# Recognizing a β-sheet surface in a centromere protein J C-terminal domain

A tyrosine sits among histidine and phenylalanine rings on a β-sheet, offering a partner both an aromatic face and a hydroxyl group. It belongs to the target, a centromere protein J C-terminal domain-containing protein from Prymnesiophyceae, paired here with a 76-residue minibinder. All structures and outcomes described are computed, not measured.

Target sequence: MSRDHGCAVLSANPYFEPLPVEEGRPVLYATGTRKDVLPSGLQTVFFCNGDVKQTATSRRVVYYHAEADTTHVSEPDGTQLYHFPNGQVERHFADGLKEIVFADGSLKVMLPSGEVHEQVGAAGPLGV

Starting binder: MFDFYFSGQIKISKEKALKFLKEMEKKFNARLQSDDDGEVQSVFFEIDDFYVILPVFLSDDDDDVNLNIIILKKEE

Here is the predicted structure of the unmutated complex.
Amino acid sequence: MSRDHGCAVLSANPYFEPLPVEEGRPVLYATGTRKDVLPSGLQTVFFCNGDVKQTATSRRVVYYHAEADTTHVSEPDGTQLYHFPNGQVERHFADGLKEIVFADGSLKVMLPSGEVHEQVGAAGPLGV
Amino acid sequence: MFDFYFSGQIKISKEKALKFLKEMEKKFNARLQSDDDGEVQSVFFEIDDFYVILPVFLSDDDDDVNLNIIILKKEE
């Protein structure tokens, strides 16, 4: 059942805030999903398909896309972060700056002007 | 498994973003993920070897939202 998979995702994924080990809190179901709301206001939704969404009162959202094994973080300042299955991490800043860290550690920076700067990282198949 | 990734966003009006998501849902028989309040969180569909995810998280006071686009290519 997706609940067990969602808990494993939460504990293994560093972008999510951990939930207390004790699961004695009420579990709320709205659309066949599980929703946990902490006293701080942190909300975690476990969807039936294995997706997990965590929303903080700061408006930070962490969303795990189970079928794509991809984590999307939306920061309150507008920064969007994408963590892909191979470990590639992309940051898209509100001002249009984009940062891509490839699985091999290579860095690509795309300025709002469209200028691109690249730096070779540690050796890896995606760096070529 | 996936061997290609693309991500991007377009700042547009909330109205246009929702209209675009609705068109994608119709054209590609996409799956819709909604929260407890019925707010669309993402639209997901496949075209050939590509998974396409269109997340929409902002449902606040702003008229403008980031329409996010994530595209992953499946391995052969």

The tyrosine is target Y82. Each variant is made from the running best, initially the starting binder, and compared with it.

## S7→N

Predicted binding is greatly reduced by S7→N. In the binder's first strand, S7 rests against target Y82 and hydrogen-bonds to E90 and H92. The variant cannot be placed reliably on the target. Asparagine also forms hydrogen bonds, so its extra bulk is a plausible cause.

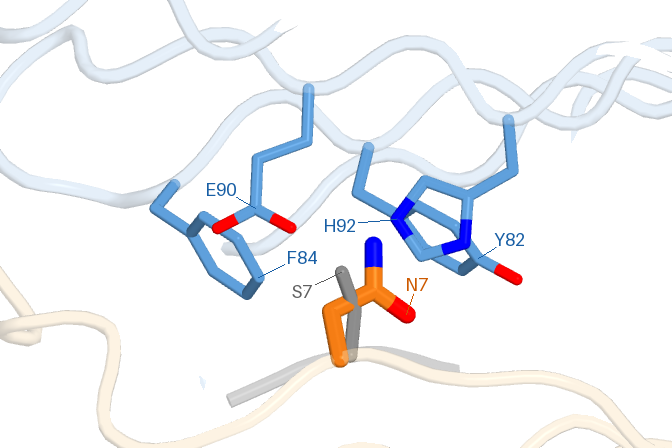
S7→N laid onto the earlier pose, with the old side chain gray, the new one orange, and target Y82, F84, E90 and H92 blue. The close-ups each come from a single predicted structure, whose polar contacts are dashed; the description keeps to bonds found in a majority of the models.

## Q41→N and N68→L

Together, Q41→N and N68→L are predicted to be strongly deleterious. Binder Q41, in strand 3, hydrogen-bonds to target K53, while N68, in strand 5, touches target H72 and bonds to Y82. No dependable complex emerges. Shortening one amide and removing the other could break both bonds, but their effects cannot be separated.

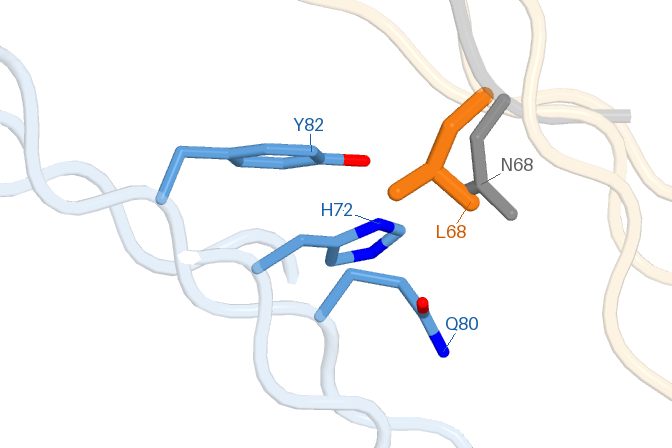
N68→L laid onto the earlier pose, beside target H72, Q80 and Y82.

## F44→L

The modelled interaction gets much weaker with F44→L. The original ring, in binder strand 3, lies against target E67, and with leucine the binder's placement becomes uncertain. That contact alone hardly explains so large a loss.

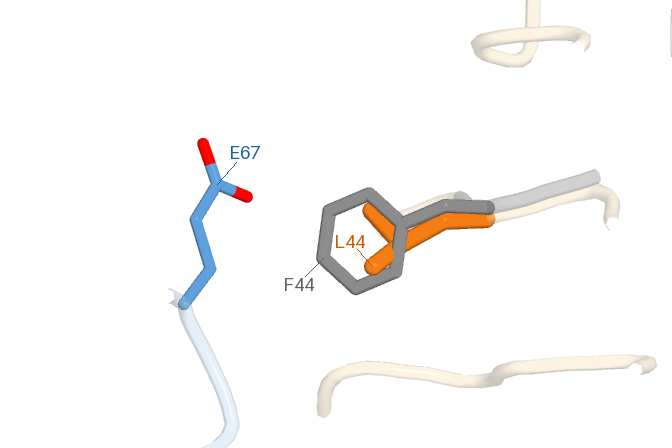
F44→L laid onto the earlier pose, near target E67.

## F2→L and D36→Y

The pair F2→L and D36→Y is expected to reduce affinity. Both positions lie in binder loops, F2 against target A68 and P85, and D36 against target A30. The variant has no trustworthy pose, so the cause could be less nonpolar coverage at one site, or added bulk and lost charge at the other.

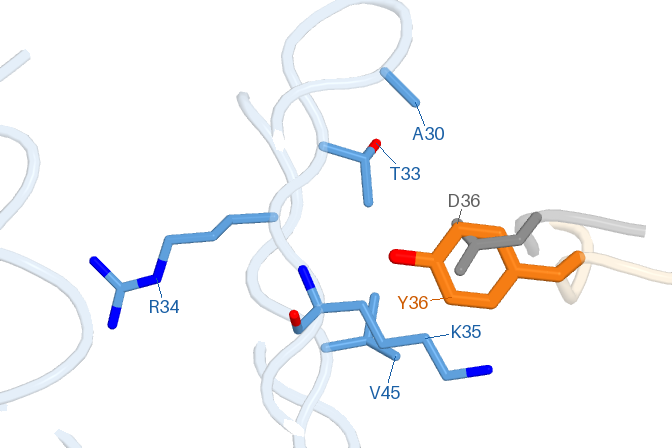
D36→Y with target A30, T33, R34, K35 and V45.

## Q9→N

Predicted binding is improved by Q9→N. In binder strand 1, glutamine hydrogen-bonds to target Y82. Asparagine keeps that bond and adds one to target H92, suggesting that an amide held one methylene closer to the backbone fits better between these rings. This variant becomes the running best.

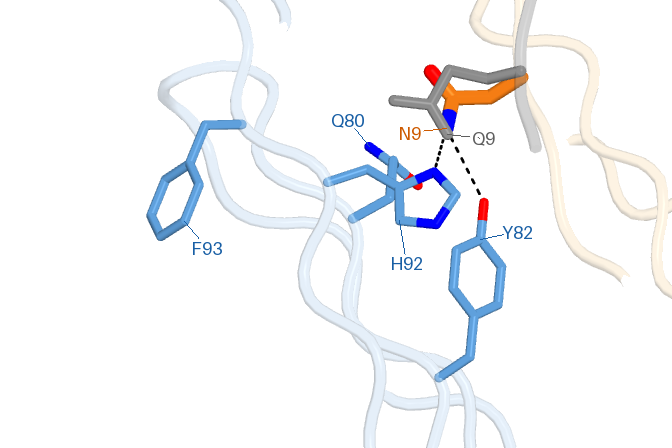
Q9→N with target Q80, Y82, H92 and F93.

## G8→L and F57→E

The variant carrying G8→L and F57→E is far inferior by the score. Binder G8, in strand 1, only grazes target Y82 and H92, whereas F57, in strand 4, covers target V61, Y63, H72 and S74. The new complex is too uncertain to read. A carboxylate probably suits that partly nonpolar patch poorly, though leucine in place of glycine could also disturb the binder's fold.

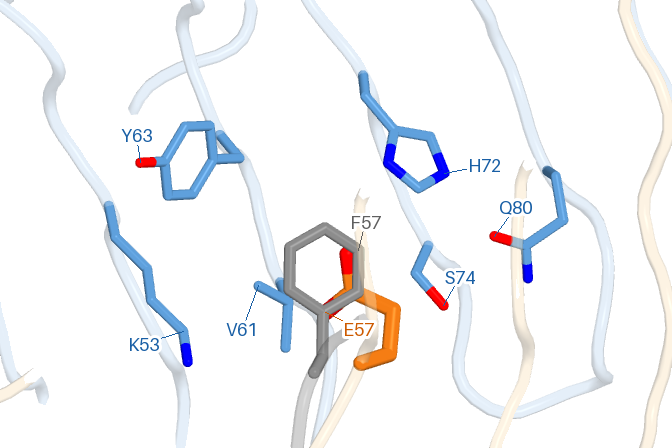
F57→E among target residues including V61, Y63, H72 and S74.

## Y5→V and D36→R

Combining Y5→V with D36→R is expected to reduce affinity sharply. Binder Y5, in strand 1, spreads across target F84, P85 and N86 and hydrogen-bonds to the N86 backbone. Binder D36 now merely brushes target Y29 and K35. The variant finds no convincing placement. Valine lacks tyrosine's reach and hydroxyl, and arginine may repel K35, so either could contribute.

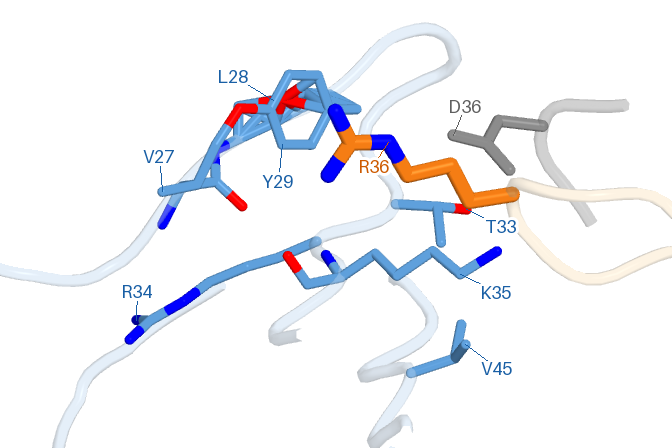
D36→R laid onto the earlier pose, near target residues including Y29, R34 and K35.

## Q33→N and N66→S

With Q33→N and N66→S, predicted binding is severely reduced. Binder Q33, in strand 2, leans on target F47 and hydrogen-bonds to N49 and D51; binder N66, in strand 5, skims target Q80. The new contacts cannot be assigned reliably. A shorter amide at 33 may fall short of its partners, although that substitution is not tested alone.

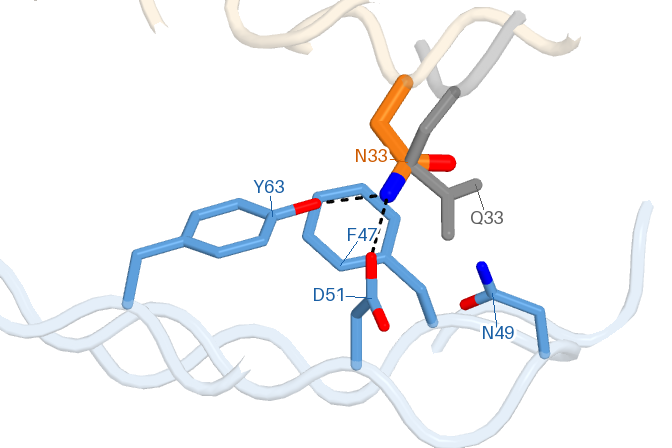
Q33→N with target F47, N49, D51 and Y63.

## S7→M

S7→M is predicted to be highly deleterious. Methionine cannot reproduce serine's hydrogen bonds to target E90 and H92, and the binder again lacks a credible pose. With a polar and a nonpolar enlargement both faring badly, space beside target Y82 appears limited.

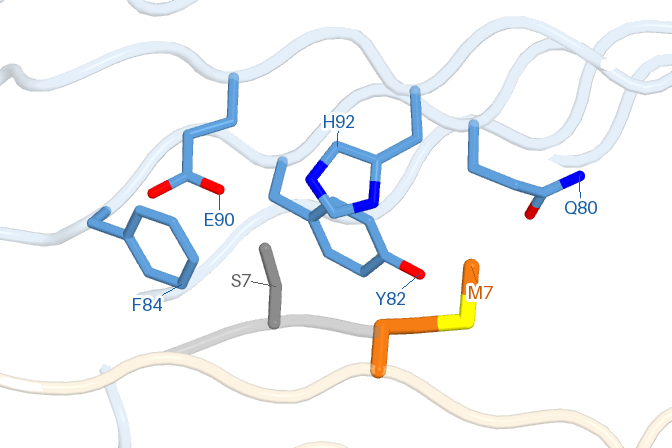
S7→M with target Q80, Y82, F84, E90 and H92.

## F57→N

F57→N makes the modelled interaction weaker. Asparagine hydrogen-bonds to target S74 but gives up the ring's packing across V61, Y63, H72 and S74. Binder N68 also loses its packing against target H72. A polar bond seems a poor exchange for broad coverage here.

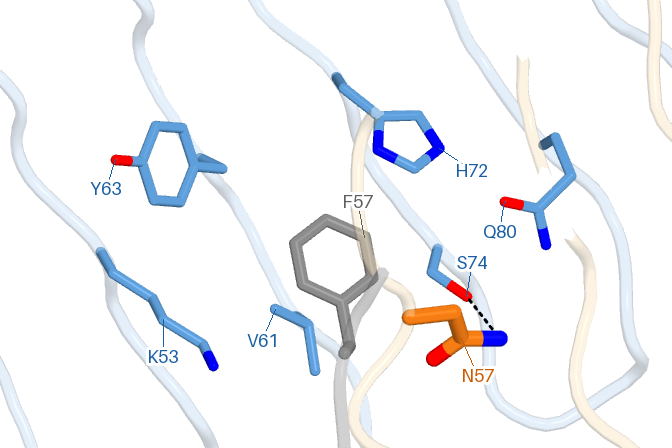
F57→N among target residues including V61, Y63, H72 and S74.

## V40→T

V40→T is expected to enhance affinity. Valine in binder strand 3 has no persistent target contact, while the similarly shaped threonine offers a hydroxyl to target K53. Binder Q41 loses its own bond to that lysine, but binder D37 gains a salt bridge with target K35, and binder N66 settles against target Q80. The benefit may come from this wider adjustment. T40 joins N9 in the running best.

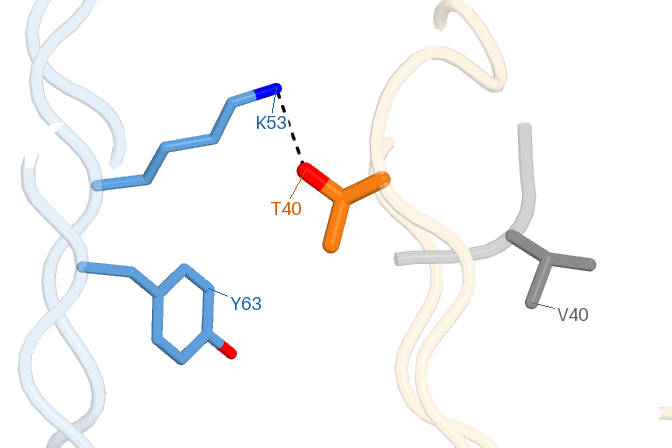
V40→T beside target K53 and Y63, with the old binder laid onto the new pose.

## I53→F

The I53→F variant is inferior by the score. Isoleucine in binder strand 4 meets target H65, and phenylalanine reaches A68 as well. Binder F44 and L72 gain contacts with target E67 and F84, respectively, yet binder Y51 loses its hydrogen bond to E67. The larger ring may disturb the fit beside the target's short helix by more than the added packing repays.

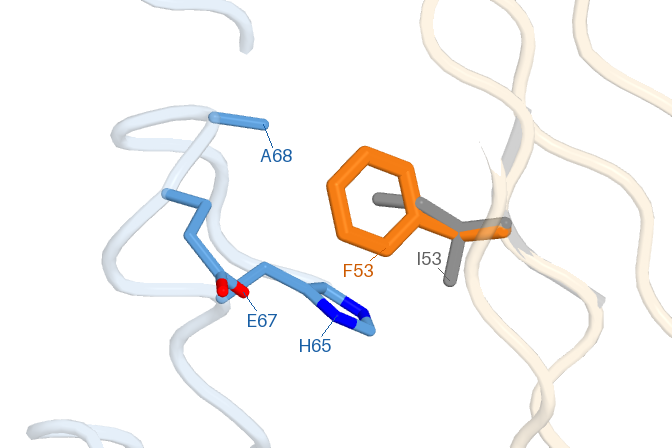
I53→F with target H65, E67 and A68.

## P55→L

Predicted binding is much reduced after P55→L. Proline in binder strand 4 nestles against target H65 and H72, whereas leucine makes only glancing contact with these and Y63. Binder Q33 and T40 gain contacts with target Y63, but hydrogen bonds from binder N9 to target Y82 and from Q33 to target N49 disappear. The longer side chain seems to shift the binder across the sheet.

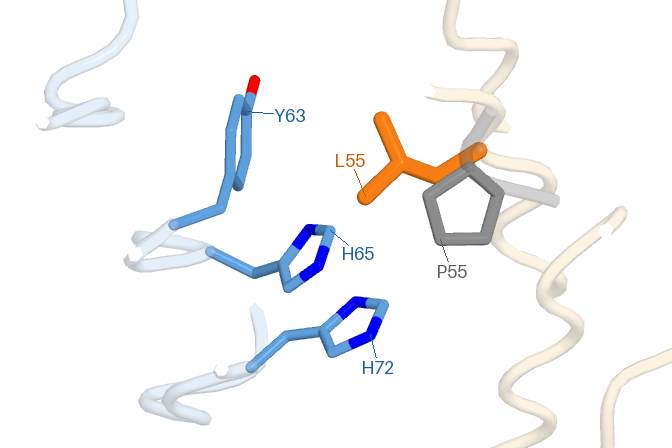
P55→L with target Y63, H65 and H72.

## D61→L

D61→L is predicted to be neutral. This binder loop position trades a salt bridge with target R59 for packing against the same arginine, while binder F2 loses contact with target P85. Arginine has both a charged tip and a hydrocarbon stem, which may let it accept either partner. The running best keeps D61.

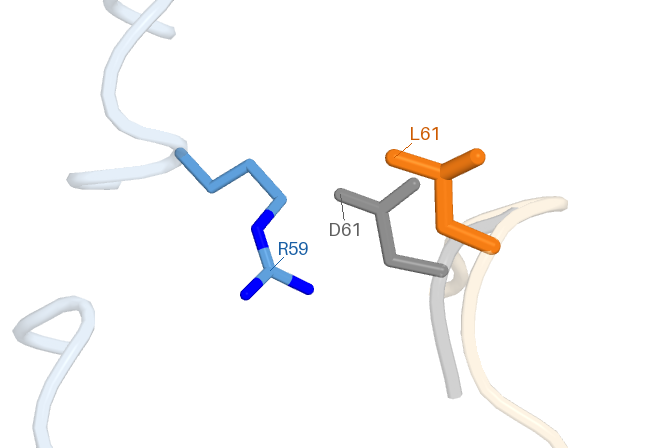
D61→L beside target R59.

## S7→A and S42→V

The modelled interaction gets stronger with S7→A and S42→V. Binder A7 still touches target Y82 but forgoes the bonds to E90 and H92. In binder strand 3, S42 scarcely reaches target H65, whereas valine sits against Y63. Binder P55 loses its H65 contact.

Neither substitution can take sole credit, but the result suggests that smallness matters more than hydrogen bonding at position 7. Both are carried forward.

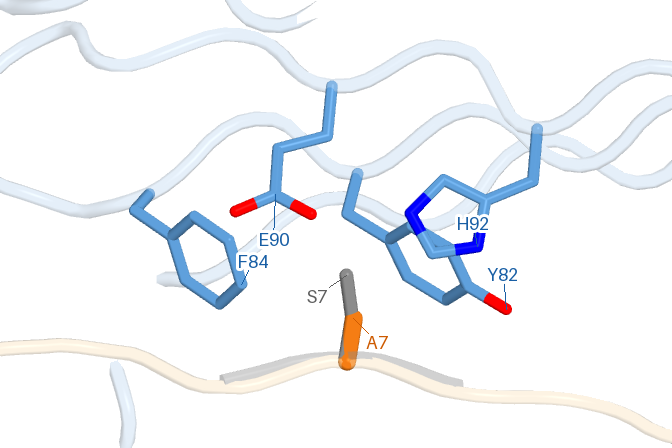
S7→A with target Y82, F84, E90 and H92.

## D36→E and F57→M

Predicted binding is essentially unchanged by D36→E and F57→M. Binder E36 stays against target Y29 without aspartate's hydrogen bond, and M57 keeps contact with target V61 and S74 but not Y63 or H72. Elsewhere, binder V42 and F44 gain contacts with target H65 and E67, respectively, while binder T40 leaves target F47. Methionine may preserve enough nonpolar coverage for these shifts to balance. Neither substitution is retained.

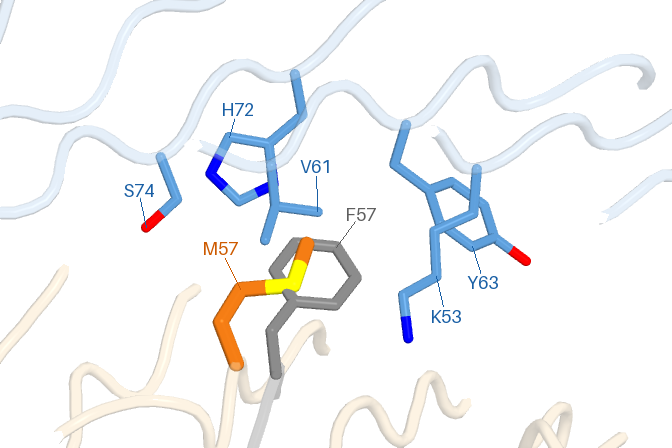
F57→M with target K53, V61, Y63, H72 and S74.

## Y51→L and P55→V

In combination, Y51→L and P55→V are predicted to be neutral. In binder strand 4, leucine maintains tyrosine's packing against target E67 and A68 without the bond to E67, and valine meets target H72 as proline does. Binder D3 engages target P85 and N86, while binder F2 and Y5 lose contacts in that area. Compact valine may fit position 55 more easily than leucine, though compensation is possible. The running best stands.

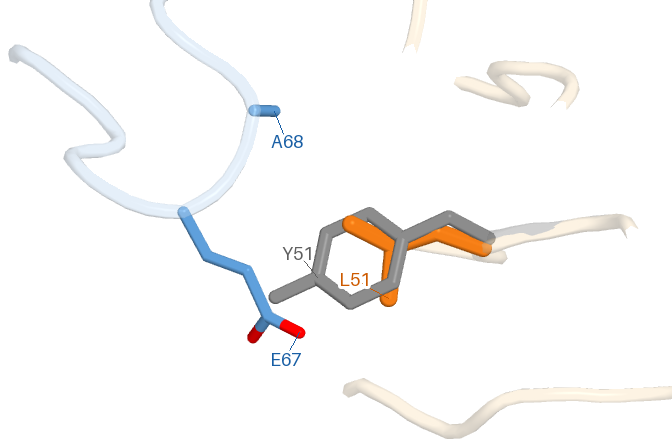
Y51→L with target E67 and A68.

## S7→A, Q9→N, V40→T and S42→V together

The overall best design carries these four substitutions. It is far superior to the starting binder by the score, and its interface is predicted with confidence.

Final binder: MFDFYFAGNIKISKEKALKFLKEMEKKFNARLQSDDDGETQVVFFEIDDFYVILPVFLSDDDDDVNLNIIILKKEE

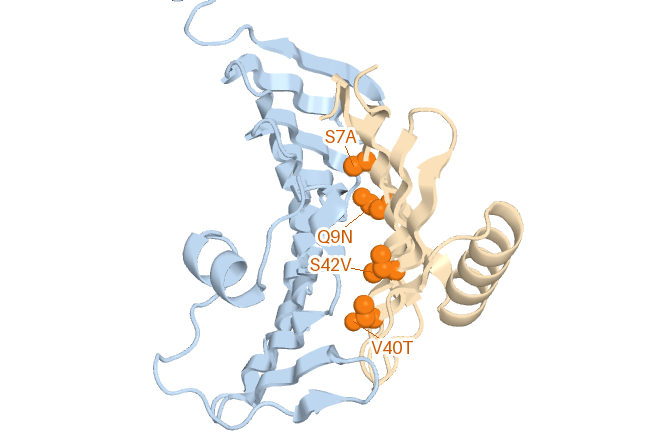
The whole final complex, with the target pale blue, the binder pale orange, and side chains that differ from the start as orange spheres.

## What this target asks of a binder

Around target Y82, the predictions favor a small residue at binder position 7 and a short amide at 9, with binder N68 bonding to target H72 and Y82. Across target V61, Y63, H65 and H72, they favor closely fitted nonpolar side chains: a large one at 57, a compact one at 55, isoleucine over phenylalanine at 53, and possibly valine at 42.

At the margins, the favored design uses the ring of Y5 over target F84 to N86, the long amide of Q33 toward target N49 and D51, a hydroxyl at 40 for target K53, and loop aspartates opposite target K35 and K53. The case for preserving binder Y5, Q33 and N68 rests on their contacts and on paired substitutions only.

The predictions disfavor enlarging binder position 7, placing leucine at 55 or a small polar residue at 57, and, for unclear reasons, replacing F44 with leucine. On this surface, predicted gains come from modest changes in side-chain length and polarity that leave the main packing in place.